# Mutating a nanobody against a DUF7673 domain-containing protein

The target was a DUF7673 domain-containing protein from Pseudomonadota.

Target sequence: MIPGTSATTPPQRRPVILHVSFDEAGAAIGRLLAIAMPPTRAAETGASWKVADFLLAWWNGDECGHFPIIHLCNVDAVIAEDMLTIMAYLAQESTTYADAWGYRDAMGDLWVRYRGDPAEAV

Starting nanobody, numbered sequentially rather than by an antibody scheme: QVQLQESGGGLVQAGGSLRLSCTTSGFTSKSYVISWFRQAPGEEREFVGRILSFNGWTRYADSVKGRFTISRDNAKNTFYLQMNSLKTEDTAVYYCAATEKYSKDVYWGQGTQVTVSS

The predicted pose of the binder on its target:
């Protein structure tokens, strides 16, 4: 108890995030990669772009770009749920990247598609 | 402005090795991709491989995996394509290309000829 303050104990911190398994996080990453990496650049949507920002910000914010939190309000609920699933996993487990699920090649392809634009279509 | 110049091409016997260089200048971002392409006469330009500047991530075409390696010399702003176990099918003009983060511009080198004799 701090002198000169109330003797009441603050409420216990409530868990707000359900436990997310490694496999559940991996499945969410895979679904988001599919949204961000449609078969053609013409099939990309506003959701594709926002999902790419989310995944790349996790990979390396300074070199890969950032994800404005407000974008959670601008994607379909199921997409936002996958983003939250990944974040919940990361909150439970220290430092890991999509690479841990074998997605490193996919993440590099994502970077090239949304951050670089090499002339591979030429 | 980004500029690229390839060098190191030449004539080599099948089974041999050759190292190409892509000397770069003028990047305004620390984050960019360098790609190698090749083009044989009468054929479309073919992707060979690429490297990201900031973490060394690489990807290769299936036709060259295990034989070609891309690397970088940061001190000289030079990227290399090490070509081992060369085949006559590898004969082409080799180009490097660059794209900076958030840029739609693609910068190309002039190309360097690689000829693999049997």

All structures and binding outcomes here were predicted by a model, and none was measured.

## 1. W to S at position 57

The first variant changed W to S at position 57, in the binder's CDR2, and gave a predicted loss against the starting design. The tryptophan had rested against target W59, R104, D105, G108 and D109, and hydrogen-bonded to the backbone of R104. With serine, the model could not place the binder reliably, probably because so small a side chain left that broad patch uncovered. The starting design remained the current lead.

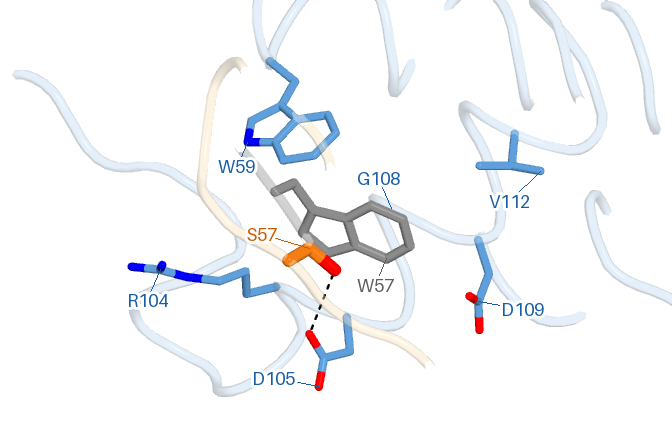
W to S at position 57, with the old side chain in gray, the new one in orange, and target W59, R104, D105, G108, D109 and V112 in blue. Each close-up shows one of several predicted models, with close polar atoms joined by dashes; the discussion ignores those that don't recur across predictions.

## 2. W to K at position 57

Changing W to K at position 57 made the nanobody far less likely to bind, by the model. No dependable pose emerged. Lysine is long and might have paired with target D105 or D109, but the result suggests that length and charge were no substitute for tryptophan's flat ring system.

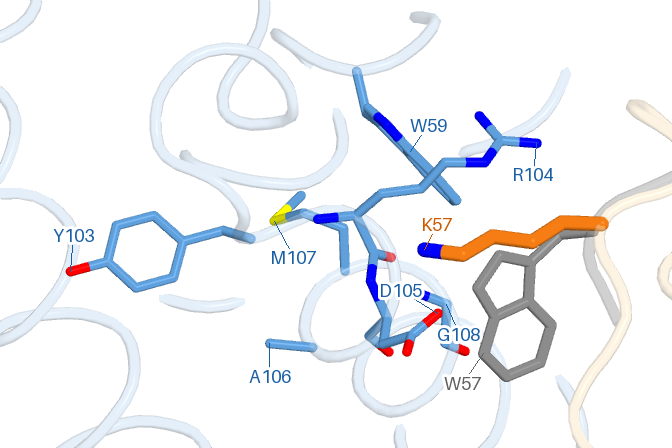
W to K at position 57, overlaid on the earlier design's pose, with target W59 and Y103 through G108.

## 3. K to S at position 30

In CDR1, K to S at position 30 brought a predicted gain. The lysine had only grazed target E63, whereas serine formed a hydrogen bond with it. A short hydroxyl side chain apparently met this carboxylate better than a long, flexible one of opposite charge.

Elsewhere, binder R50 lost its salt bridge to target E120, and binder F37 and T99 lost contact with target A119 and D117, respectively. Even so, this variant became the current lead.

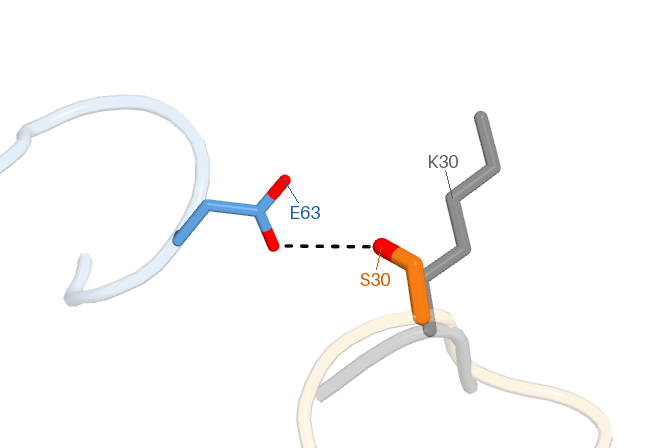
K to S at position 30, beside target E63.

## 4. N to H at position 55 and Y to R at position 102

This variant combined N to H at position 55 in CDR2 with Y to R at position 102 in CDR3, and the modelled interface deteriorated sharply. In the current lead, the backbone of N55 hydrogen-bonded to target R104. Y102 lay against target R115 and made hydrogen bonds with it, including one between their backbones.

The variant had no trustworthy pose. An arginine beside target R115 could have been repelled, but the effects of the two mutations could not be separated.

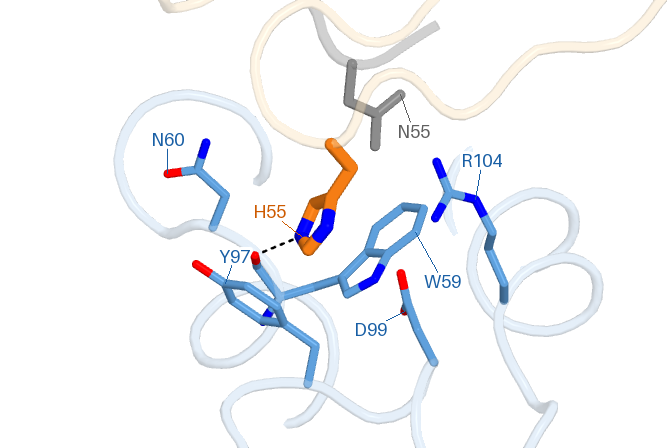
N to H at position 55, with target W59, N60, Y97, D99 and R104.

## 5. F to L at position 54 and K to F at position 101

Pairing F to L at position 54 in CDR2 with K to F at position 101 in CDR3 produced a large predicted loss. F54 had sat against target E63, C64 and W111, and K101 against target W111 and R115. Both mutations therefore reshaped the surface around W111, and either may explain why the model settled on no clear arrangement.

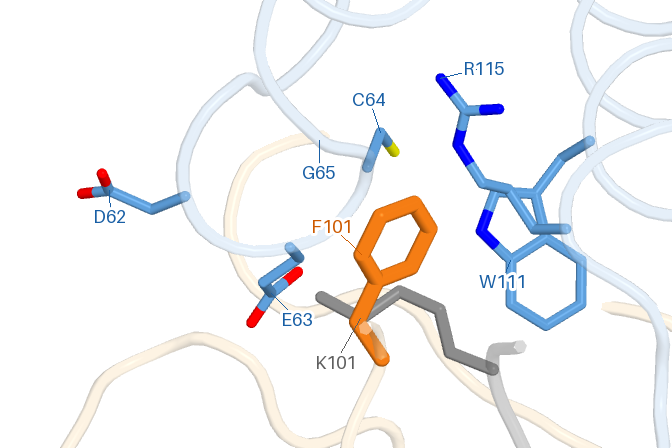
K to F at position 101, with target D62 through G65, W111 and R115.

## 6. K to A at position 101

With K to A at position 101, the binder was less likely to bind, by the model. Alanine still touched target W111 but no longer reached R115, and a new hydrogen bond from binder W57 to target D105 did not make up the difference. Lysine's long hydrocarbon stem seems to have supplied useful packing.

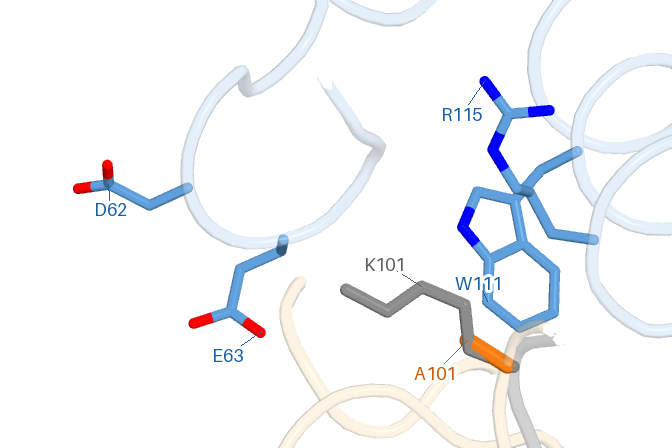
K to A at position 101, near target D62, E63, W111 and R115.

## 7. F to I at position 54

A single mutation, F to I at position 54, caused a steep predicted loss. The complex became too uncertain to show whether any of phenylalanine's contacts with target E63, C64 and W111 survived. Isoleucine is also hydrophobic, so the site probably depended on the reach and flat shape of the ring.

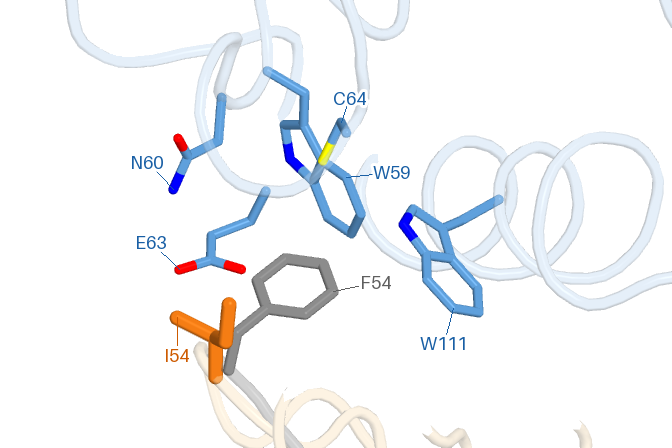
F to I at position 54, superimposed on the earlier design's pose, with target W59, N60, E63, C64 and W111.

## 8. F to I at position 54 and W to M at position 57

The modelled interface deteriorated greatly when F to I at position 54 was joined by W to M at position 57. These mutations removed the rings that had covered the target from E63 and W111 across to W59, R104 and V112, and the binder found no convincing placement. Since isoleucine had caused a large loss alone, the variant said little about methionine.

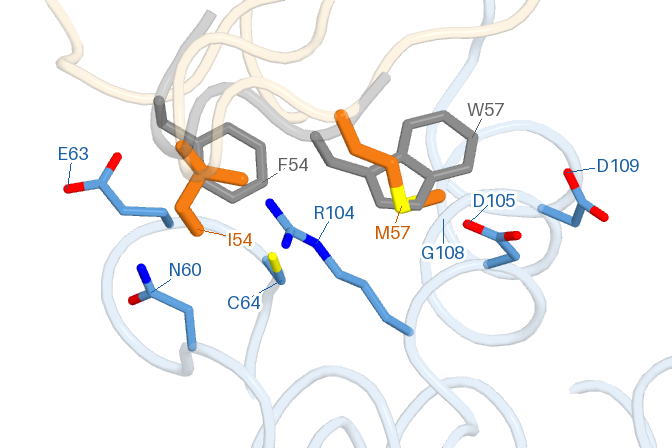
F to I at position 54 and W to M at position 57, with target residues including E63, C64, R104 and D109.

## 9. S to H at position 31

Back in CDR1, S to H at position 31 left the nanobody much less likely to bind, by the model. Serine had hydrogen-bonded to both the backbone and the side chain of target E63. Histidine may have been too bulky for such a close approach, though there was no reliable structure in which to check.

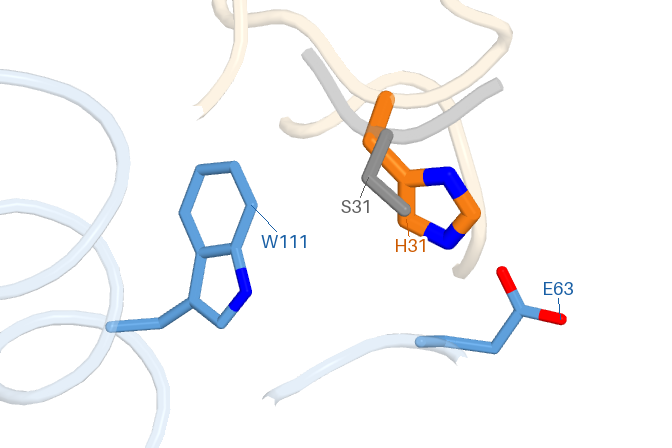
S to H at position 31, with target E63 and W111.

## 10. K to I at position 104

A large predicted loss followed K to I at position 104 in the binder's CDR3. The lysine had made no consistent contact with the target, yet without it the model could not position the nanobody with confidence. The contacts did not explain this result, although an effect on the loop's shape was possible.

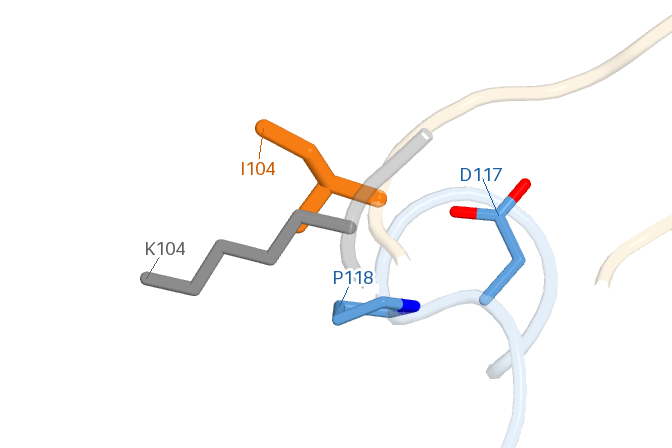
K to I at binder position 104, with target D117 and P118.

## 11. R to K at position 59

The modelled interface improved with R to K at position 59 in the binder's CDR2. Arginine and lysine both lay against target D109 and formed a salt bridge with it, so the contacts gave no clear reason for the preference. Lysine's smaller charged tip may have fitted more easily. The current lead now carried S30 and K59.

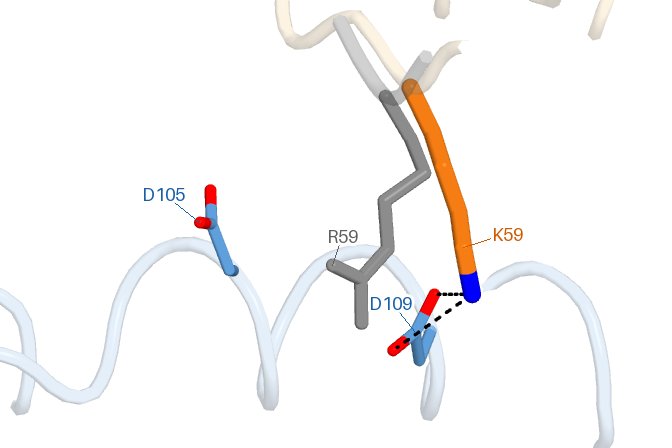
R to K at binder position 59, with target D105 and D109.

## 12. L to R at position 52

Swapping L to R at position 52, also in CDR2, made binding far less likely, by the model. Leucine had nestled against target W59 and W111, while the arginine variant lacked a well-defined pose. Burying a charge beside those tryptophans probably cost too much, and the extra length may also have crowded them.

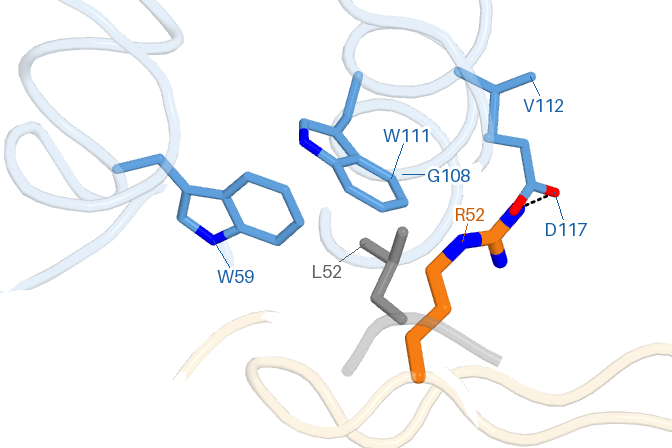
L to R at position 52, with target W59, G108, W111, V112 and D117.

## 13. V to L at position 33 and T to V at position 99

Together, V to L at position 33 in CDR1 and T to V at position 99 in CDR3 yielded a predicted gain. L33 kept the contact with target W111 and extended to V112. V99 touched target G116 as threonine had, with a methyl group in place of the hydroxyl. Binder N55 also gained contact with target W59, while binder W57 lost its contact with target D109.

Better nonpolar packing was a plausible cause, but neither mutation was tested alone. Both joined S30 and K59 in the current lead.

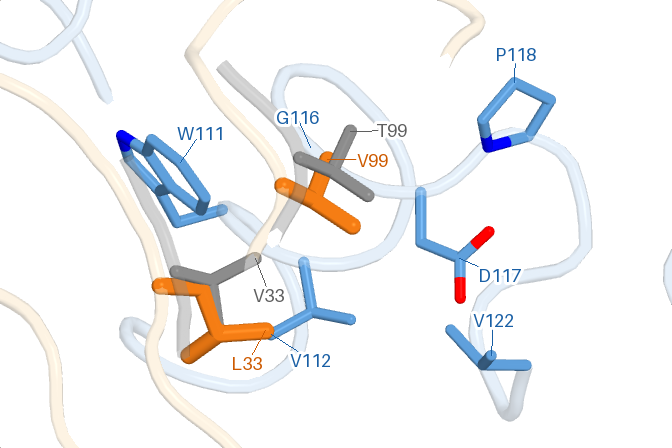
V to L at position 33 and T to V at position 99, with target residues including W111, V112 and G116.

## 14. K to A at position 101

Applied to the updated lead, K to A at position 101 again gave a predicted loss. Here lysine had hydrogen-bonded to the backbone of target D62 as well as lying against W111 and R115. Alanine retained only W111, which supported the idea that this position needed reach. Nearby, binder F54 picked up target N60, and binder N55 let go of target W59.

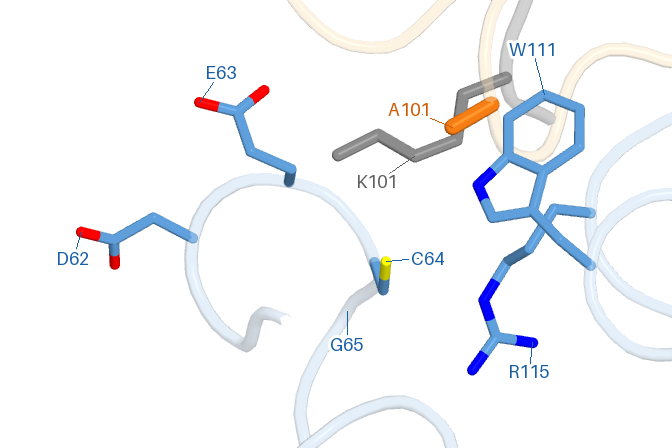
K to A at position 101, with target D62 through G65, W111 and R115.

## 15. F to R at position 54

After F to R at position 54, the modelled interface deteriorated badly. Phenylalanine's fit against target E63, C64 and W111 gave way to an uncertain pose. Arginine could in principle have paired with E63, but, like isoleucine, it apparently could not stand in for the aromatic ring.

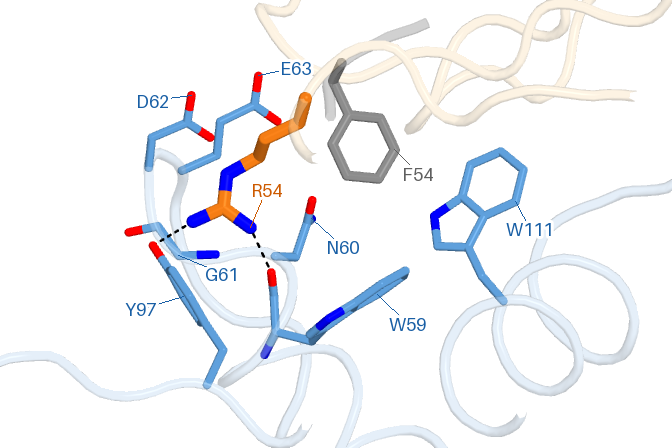
F to R at position 54, with target W59 through E63, Y97 and W111.

## 16. N to Y at position 55

The mutation N to Y at position 55 resulted in a large predicted loss. Tyrosine lay against target W59 and R104 and hydrogen-bonded to target D99, but the hydrogen bond from this position's backbone to R104 disappeared.

The neighbors changed too: binder F54 lost target W111, W57 lost target D105, and K101 lost target R115. New contacts, including a restored salt bridge from binder R50 to target E120, did not compensate. The larger ring may have levered the central residues out of place.

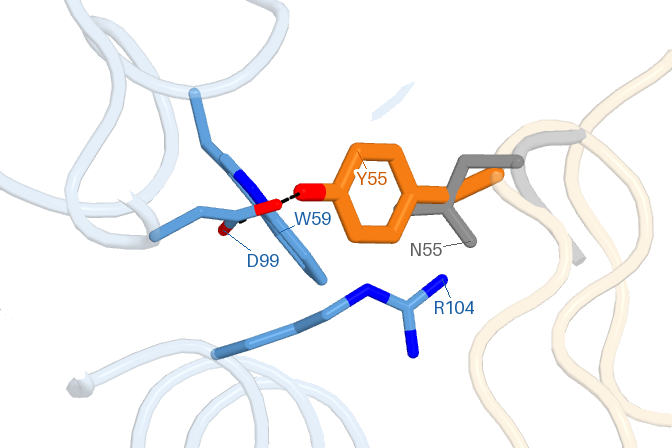
N to Y at position 55, with target W59, D99 and R104.

## 17. E to H at position 100

By the model, E to H at position 100 in CDR3 made the binder much less likely to bind. Glutamate had only brushed target R115 and G116, and histidine made no lasting contact. Binder K101 even gained a hydrogen bond to the backbone of target E63. These small changes left the size of the loss unexplained.

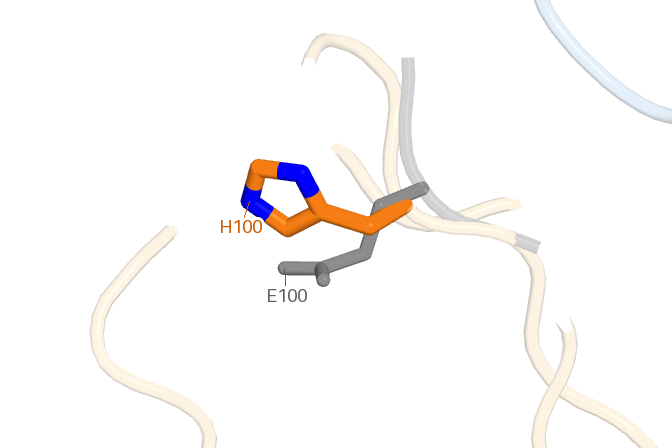
E to H at position 100, with no target residue near enough to be drawn.

## 18. L to F at position 52

Changing L to F at position 52 led to a heavy predicted loss. Phenylalanine kept the contacts with target W59 and W111 and added G108, and new interactions elsewhere included a salt bridge from binder R50 to target D109. However, binder L33 lost target V112, W57 lost target D105, and the N55 backbone lost its hydrogen bond to target R104. Taken with the arginine variant, this suggested a site with little room beyond leucine.

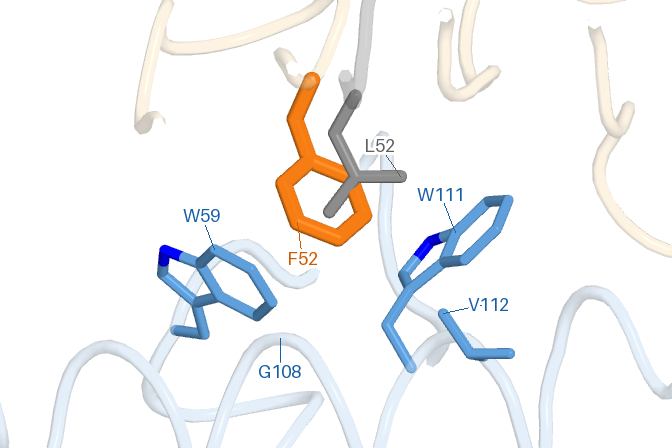
L to F at position 52, with target W59, G108, W111 and V112.

## The final design

The best design overall was variant 13, which carried K to S at position 30, V to L at position 33, R to K at position 59 and T to V at position 99. It was far more likely to bind than the starting nanobody, by the model, and its interface was predicted with confidence.

Final sequence: QVQLQESGGGLVQAGGSLRLSCTTSGFTSSSYLISWFRQAPGEEREFVGRILSFNGWTKYADSVKGRFTISRDNAKNTFYLQMNSLKTEDTAVYYCAAVEKYSKDVYWGQGTQVTVSS

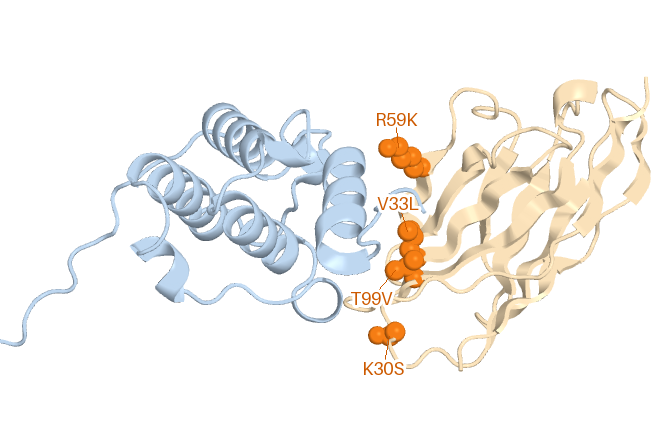
The whole final complex, with the target in pale blue, the binder in pale orange and the side chains that differ from the start as orange spheres.

## What this target wants from a binder

The predictions favored a closely fitted nonpolar center around target W59, W111 and V112. On the binder, that meant tryptophan at 57, phenylalanine at 54 and leucine at 52, supported by leucine at 33 and valine at 99, which were tested only as a pair.

Around that center, they favored serines at 30 and 31 to hydrogen-bond with target E63, and lysine at 59 to pair with target D109. Asparagine at 55 went with a backbone hydrogen bond to target R104. In CDR3, a long lysine at 101 reached target D62, W111 and R115, while tyrosine at 102 also engaged R115.

The predictions argued against replacing the rings at 54 and 57, shortening the side chain at 101, or adding bulk at 31, 52 and 55, where new contacts could come at the expense of existing ones. They also favored keeping binder E100 and K104: although these residues scarcely met the target, the mutation tried at each brought a large predicted loss.